Designing a nanobody against a bacterial pyruvate dehydrogenase acetyltransferase

The nanobody covers a loop of exposed backbone and nonpolar side chains, along with nearby strand residues, several acidic groups and an arginine. This surface belongs to the dihydrolipoyllysine-residue acetyltransferase component of a bacterial pyruvate dehydrogenase complex. All structures and outcomes here are computed, not measured, and may be mistaken.

Target sequence: MKVEVLLPQWGMGMSEGTITSWLKKVGDRVQEDEPLAEIEAEKATQELESPAAGTLAEILVEEGQETKVRTVIAIIETD

Starting nanobody: QVQLQESGGGLVQAGGSLRLSCAASGSTSRIKFMGWYRQAPGKEREQVAGITRKGRSDYADSVKGRFTISRDNDTVYLQMNSLKPEDTAVYYCAAAFINWFGEEEEYNYWGQGTQVTVSS

The predicted pose of the binder on its target:
Amino acid sequence: MKVEVLLPQWGMGMSEGTITSWLKKVGDRVQEDEPLAEIEAEKATQELESPAAGTLAEILVEEGQETKVRTVIAIIETD
Amino acid sequence: QVQLQESGGGLVQAGGSLRLSCAASGSTSRIKFMGWYRQAPGKEREQVAGITRKGRSDYADSVKGRFTISRDNDTVYLQMNSLKPEDTAVYYCAAAFINWFGEEEEYNYWGQGTQVTVSS
Repeated sequence: MKVEVLLPQWGMGMSEGTITSWLKKVGDRVQEDEPLAEIEAEKATQELESPAAGTLAEILVEEGQETKVRTVIAIIETD
Repeated sequence: QVQLQESGGGLVQAGGSLRLSCAASGSTSRIKFMGWYRQAPGKEREQVAGITRKGRSDYADSVKGRFTISRDNDTVYLQMNSLKPEDTAVYYCAAAFINWFGEEEEYNYWGQGTQVTVSS
């Protein structure tokens, strides 16, 4: 089963963010809430946490790319 | 199944304060984001404030500096200070499995609402 990882909206006025660092690579096992990436938006940098346990199957947005909130940025393959 | 129970609404004079509470009960382990919406008569429901499981919060511009959201596990609070007549609305608690601000459709559970009335 595939779970889409979306670029999160952490503020009510946030429209976009930039992935500054992927903390996992394709093929890595991850747990729910495990950090996957660092994202910079406006005045804040935060870790994006996995929405599910599984395997990081795809990364769809590279580091440094300014990206709109709710864009699919990765895929987690669960059981 | 999750139930959200709001409390703390009521009638207050302009300039006064109220504190709303919302407790989530039931199968709450998947709830990550909680927040408050409000709906005034004749208007669309609008988001007022929200908070993640780790305490990151944000507010609508119309309430910044006056309202403070806080959270203790599955209970969320909204401290409302310097209340104005335009804050009069039914306030709804909402909860989601996502850990960020969502669109209204992304919230999984809603409370029944609590009336806040601010008289001039």

Numbering runs sequentially along each chain, without an antibody scheme. Every mutation is in the binder, and each trial is compared with the parent sequence, the best design so far.

Problem: In CDR3, Phe101 packs against target Gln9, Trp10, Gly11 and Met12, and its backbone hydrogen-bonds to Gln9 and Arg70. What does p.Phe101Arg do?

Solution: The variant is a far poorer predicted binder, with no reliable pose. A charged side chain probably suits this largely nonpolar patch badly.

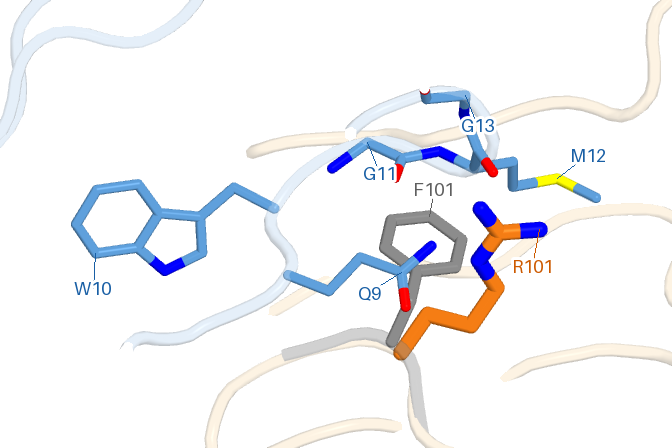
The p.Phe101Arg variant overlaid on the parent's pose near target Gln9 to Gly13, with the old side chain gray, the new one orange and target residues blue. These views use one predicted model apiece and draw its polar contacts as dashes; the text follows the consensus of the predictions, so the two can differ.

Problem: Beside Phe101, Gly102 only grazes target Arg70. How does p.Phe101Pro/p.Gly102Ser fare?

Solution: It is far inferior by the score, and its placement is uncertain. Proline lacks both the aromatic ring and a backbone hydrogen donor, though serine may also contribute.

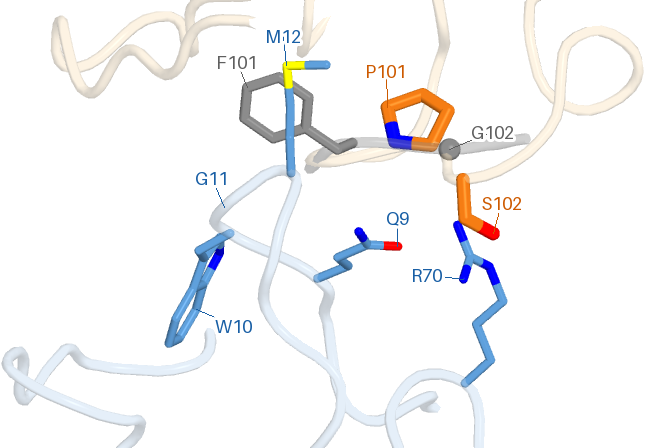
The p.Phe101Pro/p.Gly102Ser variant overlaid on the parent's pose near target Gln9 to Met12 and Arg70.

Problem: Asp58 in CDR2 lies against target Gly11 and Met12 and hydrogen-bonds to the Met12 backbone, on the loop Phe101 covers. What follows from p.Asp58Trp/p.Phe101Asp?

Solution: Binding is much less likely, by the model, which finds no dependable pose. Either bulk at 58 or charge at 101 could disrupt the fit.

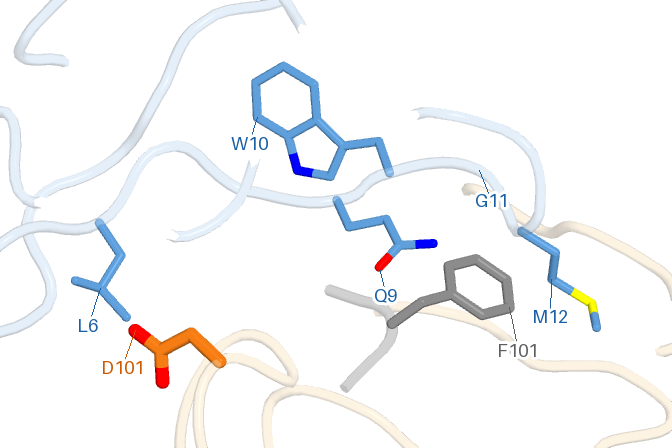
The p.Phe101Asp mutation overlaid on the parent's pose near target Leu6 and Gln9 to Met12.

Problem: Glu103 in CDR3 rests against target Arg70 and forms a salt bridge with it. What happens with p.Glu103Arg?

Solution: This is a better predicted binder and becomes the parent sequence. Arg103 still packs against Arg70, now with like charges close together. Arginines can stack, but the contacts do not explain the gain.

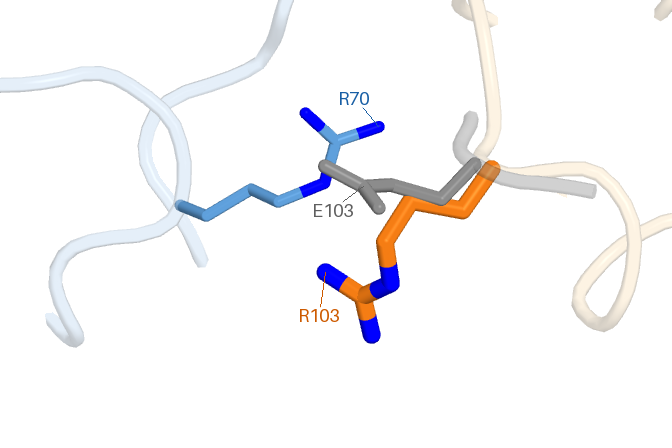
The p.Glu103Arg mutation beside target Arg70.

Problem: Lys54 in CDR2 pairs with target Glu49, while Asp58 holds the Gly11 and Met12 stretch and sits near Glu42. What comes of p.Lys54Asn/p.Asp58Val?

Solution: The pair is far inferior by the score and cannot be placed reliably. Valine cannot make aspartate's side-chain hydrogen bond, a possible cause, but the two mutations are not separated.

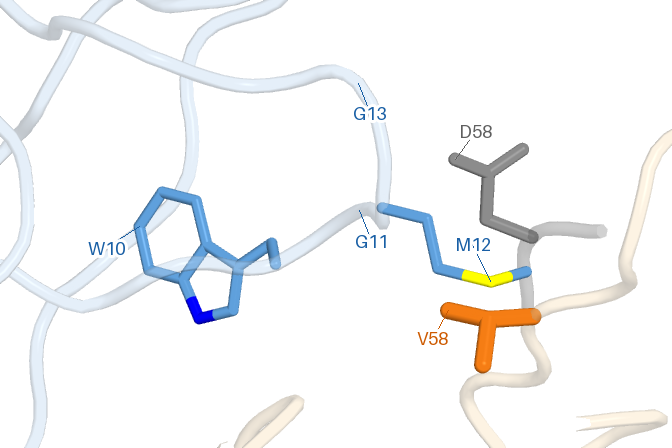
The p.Asp58Val mutation near target Trp10 to Gly13.

Problem: Phe101 still spans target Gln9 to Met12. What is the effect of p.Phe101Leu?

Solution: The variant is less likely to bind, by the model. Leucine keeps the same partners and backbone bonds, and binder Asn99 gains a hydrogen bond to target Glu49. A flat ring may simply cover the loop better.

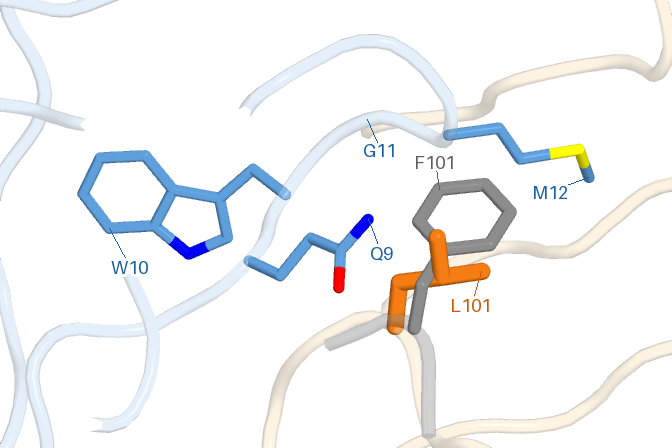
The p.Phe101Leu mutation against target Gln9 to Met12.

Problem: Trp100 in CDR3 leans on target Pro8 and Gln9. How does p.Trp100Ile compare?

Solution: It is a much poorer predicted binder, without a trustworthy pose. Branched isoleucine may be a poor substitute for a ring against proline.

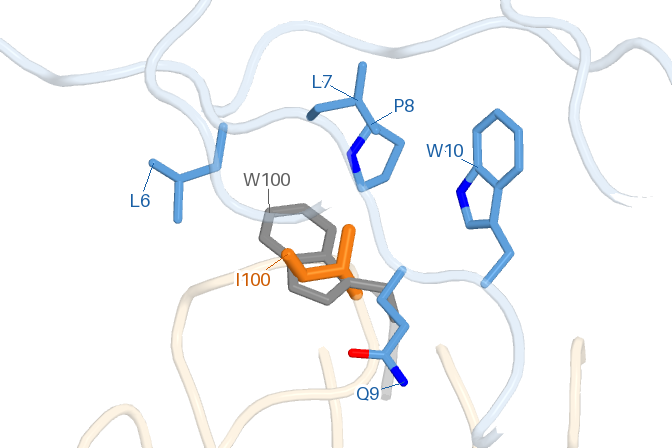
The p.Trp100Ile mutation near target Leu6 to Trp10.

Problem: Arg56 in CDR2 touches target Trp10 and Gln46, hydrogen-bonding to the latter, and Trp100 meets Pro8 and Gln9. What does p.Arg56Phe/p.Trp100Phe bring?

Solution: The design is superior by the score, and both mutations carry forward. Phe56 lies against Gln46, while Phe100 contacts Leu6 as well as Pro8 and Gln9. The smaller ring at 100 may fit better, although this trial cannot divide the credit.

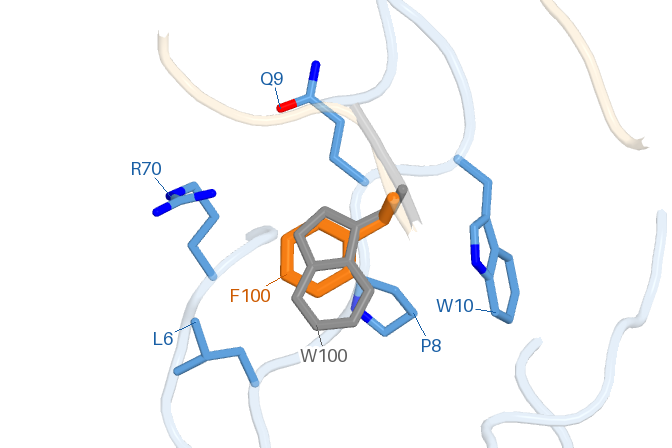
The p.Trp100Phe mutation among target Leu6, Pro8, Gln9, Trp10 and Arg70.

Problem: In CDR3, Ile98 has no steady target contact and Gly102 just brushes target Arg70. What results from p.Ile98Arg/p.Gly102Gln?

Solution: Binding is more likely, by the model, so this becomes the parent sequence. Arg98 reaches target Leu6, while Gln102 remains marginal. Arginine's reach could help, as could a change in loop shape.

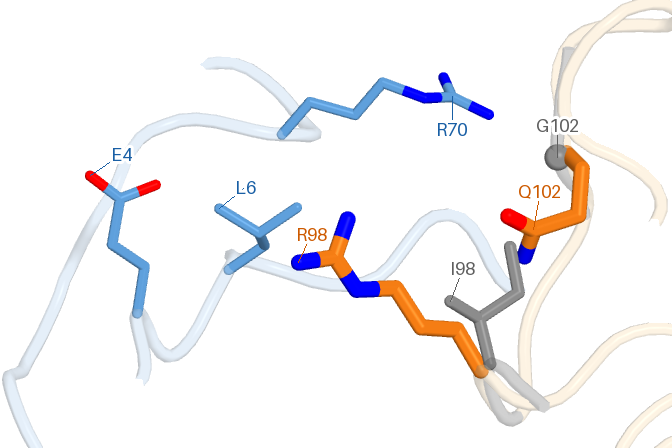
The p.Ile98Arg/p.Gly102Gln mutations near target Glu4, Leu6 and Arg70.

Problem: Phe100 sits against target Leu6, Pro8 and Gln9. What does the reversal p.Phe100Trp do?

Solution: It yields a far poorer predicted binder. Tryptophan keeps Pro8 and Gln9 but trades Leu6 for Leu48, suggesting that the larger ring sits less well in this background.

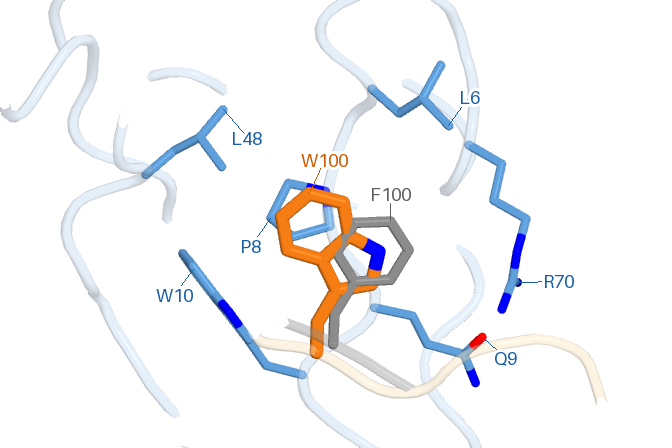
The p.Phe100Trp mutation near target Leu6, Pro8, Gln9 and Leu48.

Problem: Phe56 now touches target Trp10 and Gln46, and Phe100 covers Leu6, Pro8 and Gln9. How does p.Phe56Leu/p.Phe100Tyr fare?

Solution: It is about level by the score, and the parent sequence stays. Leu56 keeps both partners. Tyr100 and binder Arg98 lose Leu6, but Arg98 gains target Pro51 and a hydrogen bond to the Glu4 backbone, perhaps compensating.

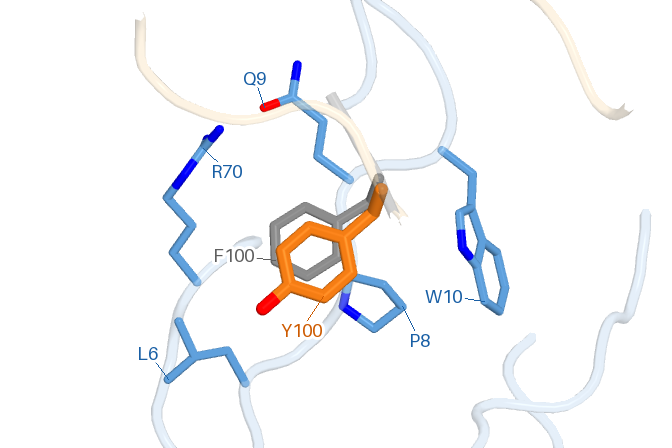
The p.Phe100Tyr mutation near target Leu6, Pro8, Gln9, Trp10 and Arg70.

Problem: With Phe100 on that same patch and Gln102 skimming target Arg70, what happens with p.Phe100Tyr/p.Gln102Gly?

Solution: This variant is much less likely to bind, by the model. Tyr100 and Arg98 again lose target Leu6, and Phe56 loses Trp10. Gly102 still skims Arg70, but may loosen CDR3; neither mutation is isolated.

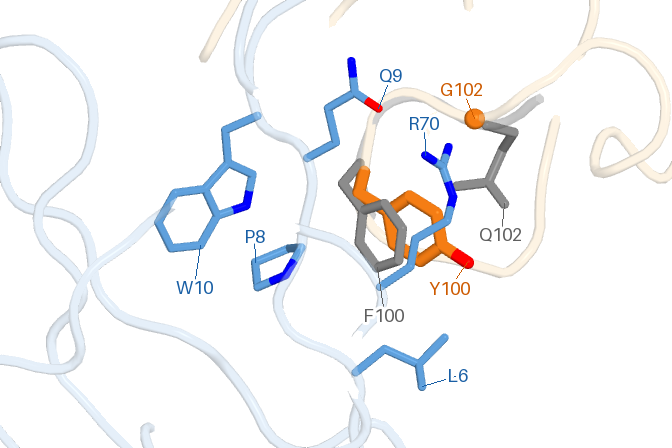
The p.Phe100Tyr/p.Gln102Gly mutations near target Leu6, Pro8, Gln9 and Arg70.

Problem: Phe56 contacts target Trp10 and Gln46, and Arg103 lies against Arg70. What is the effect of p.Phe56Leu/p.Arg103Glu?

Solution: It is an equally good predicted binder, roughly, and is not kept. Leu56 retains only Trp10. Glu103 restores its salt bridge and Arg98 bonds to the target Glu4 backbone, but binder Phe101 and Glu106 lose their bonds to Arg70. These exchanges may cancel.

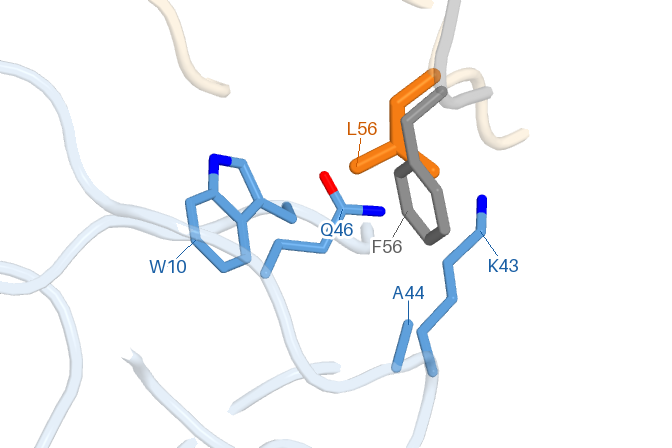
The p.Phe56Leu mutation near target Trp10, Lys43, Ala44 and Gln46.

Problem: Lys54 forms a salt bridge with target Glu49. What comes of p.Lys54Leu?

Solution: The variant is superior by the score and becomes the parent sequence. Leu54 hardly meets Glu49, but binder Arg53 takes over the salt bridge and also packs against target Asp33. Removing lysine may free Arg53 to serve both acids.

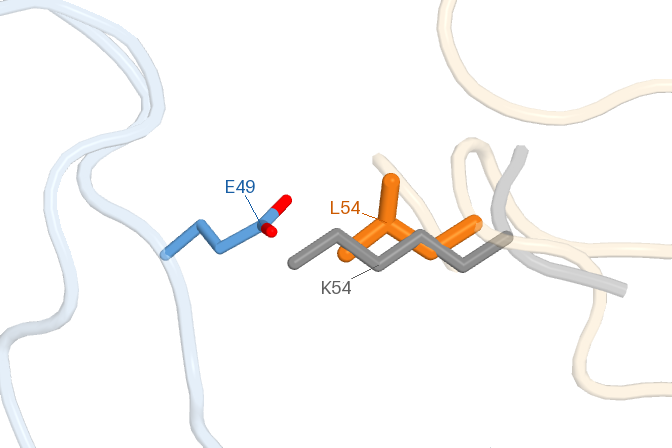
The p.Lys54Leu mutation beside target Glu49.

Problem: Tyr59 in CDR2 makes only glancing contact with target Met12. What does p.Tyr59Arg do?

Solution: It gives a poorer predicted binder. Arginine is just as peripheral, so the contacts offer no explanation.

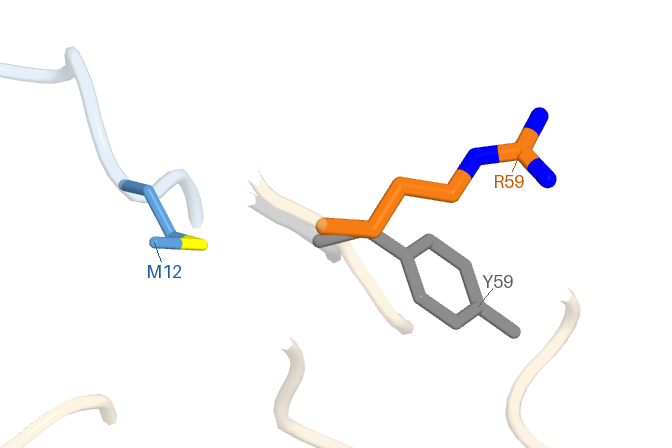
The p.Tyr59Arg mutation near target Met12.

Problem: Phe100 continues to cover target Leu6, Pro8 and Gln9. How does p.Phe100His compare?

Solution: By the score, it is far inferior. His100 loses Leu6, and binder Glu106 loses its salt bridge to target Arg70. The smaller, more polar ring probably suits this patch less well.

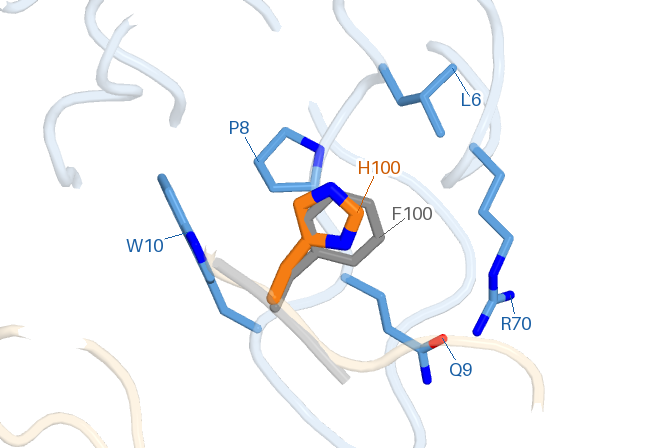
The p.Phe100His mutation near target Leu6, Pro8, Gln9 and Arg70.

Problem: Phe101 retains its packing on target Gln9 to Met12 and its backbone bonds. What does p.Phe101Leu do in this parent sequence?

Solution: Binding is far less likely, by the model, and this time no reliable pose emerges. The ring again appears important, though the steeper penalty is unexplained.

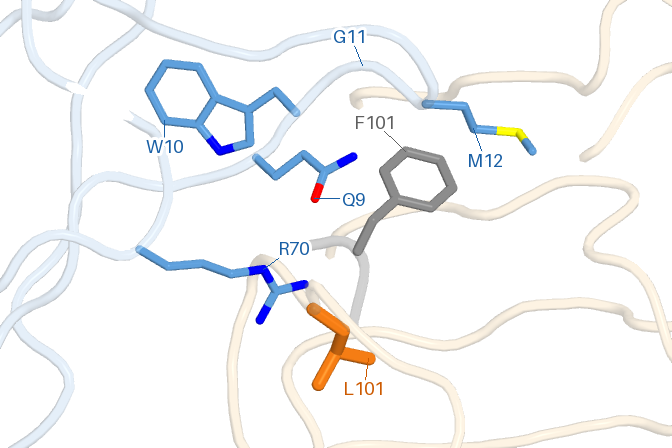
The p.Phe101Leu variant overlaid on the parent's pose near target Gln9 to Met12 and Arg70.

Problem: Arg103 packs beside the like charge of target Arg70. What follows from p.Arg103Val?

Solution: The result is a much poorer predicted binder. Valine scarcely reaches Arg70, and binder Arg53 loses its salt bridge to target Asp33. Since arginine and glutamate both pack here, length may matter more than charge.

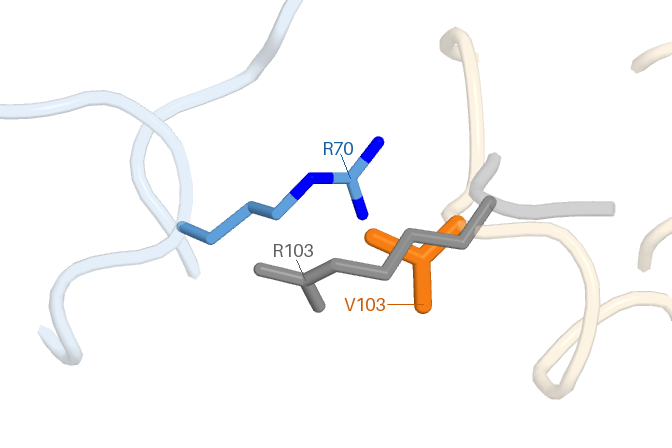
The p.Arg103Val mutation beside target Arg70.

The best design carries p.Lys54Leu/p.Arg56Phe/p.Ile98Arg/p.Trp100Phe/p.Gly102Gln/p.Glu103Arg. It is far superior to the start by the score, with a confidently predicted interface.

Final nanobody: QVQLQESGGGLVQAGGSLRLSCAASGSTSRIKFMGWYRQAPGKEREQVAGITRLGFSDYADSVKGRFTISRDNDTVYLQMNSLKPEDTAVYYCAAAFRNFFQREEEYNYWGQGTQVTVSS

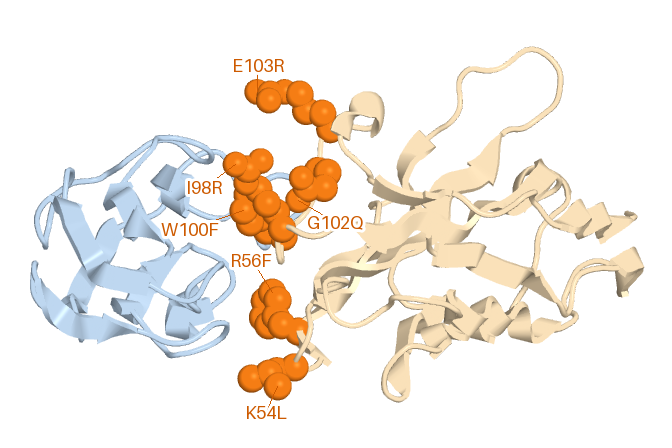
The final complex, with the target pale blue, the binder pale orange and side chains that differ from the start as orange spheres.

The predictions favor two phenylalanines at the center of the binder's interface: Phe100 on target Leu6, Pro8 and Gln9, and Phe101 across Gln9 to Met12, with backbone bonds to Gln9 and Arg70. Binder Asp58 bonds to the target Met12 backbone, while framework Gln47 and Ala60 pack against that residue. Position 56 appears to accept phenylalanine or leucine near target Trp10.

Around this center, the modelled interface pairs binder Lys32 with target Glu32 and Asp33, Arg53 with Asp33 and Glu49, Asn99 with Glu49, and Glu106 with Arg70. It favors a long side chain at binder 103, leucine over lysine at 54, and Arg98 together with Gln102.

The predictions argue against replacing Phe101, using isoleucine, histidine or tryptophan at 100, or placing valine at 103 or arginine at 59. Tyrosine at 100 depends on its context, and replacing Asp58 looks risky, although it is only tested alongside other mutations.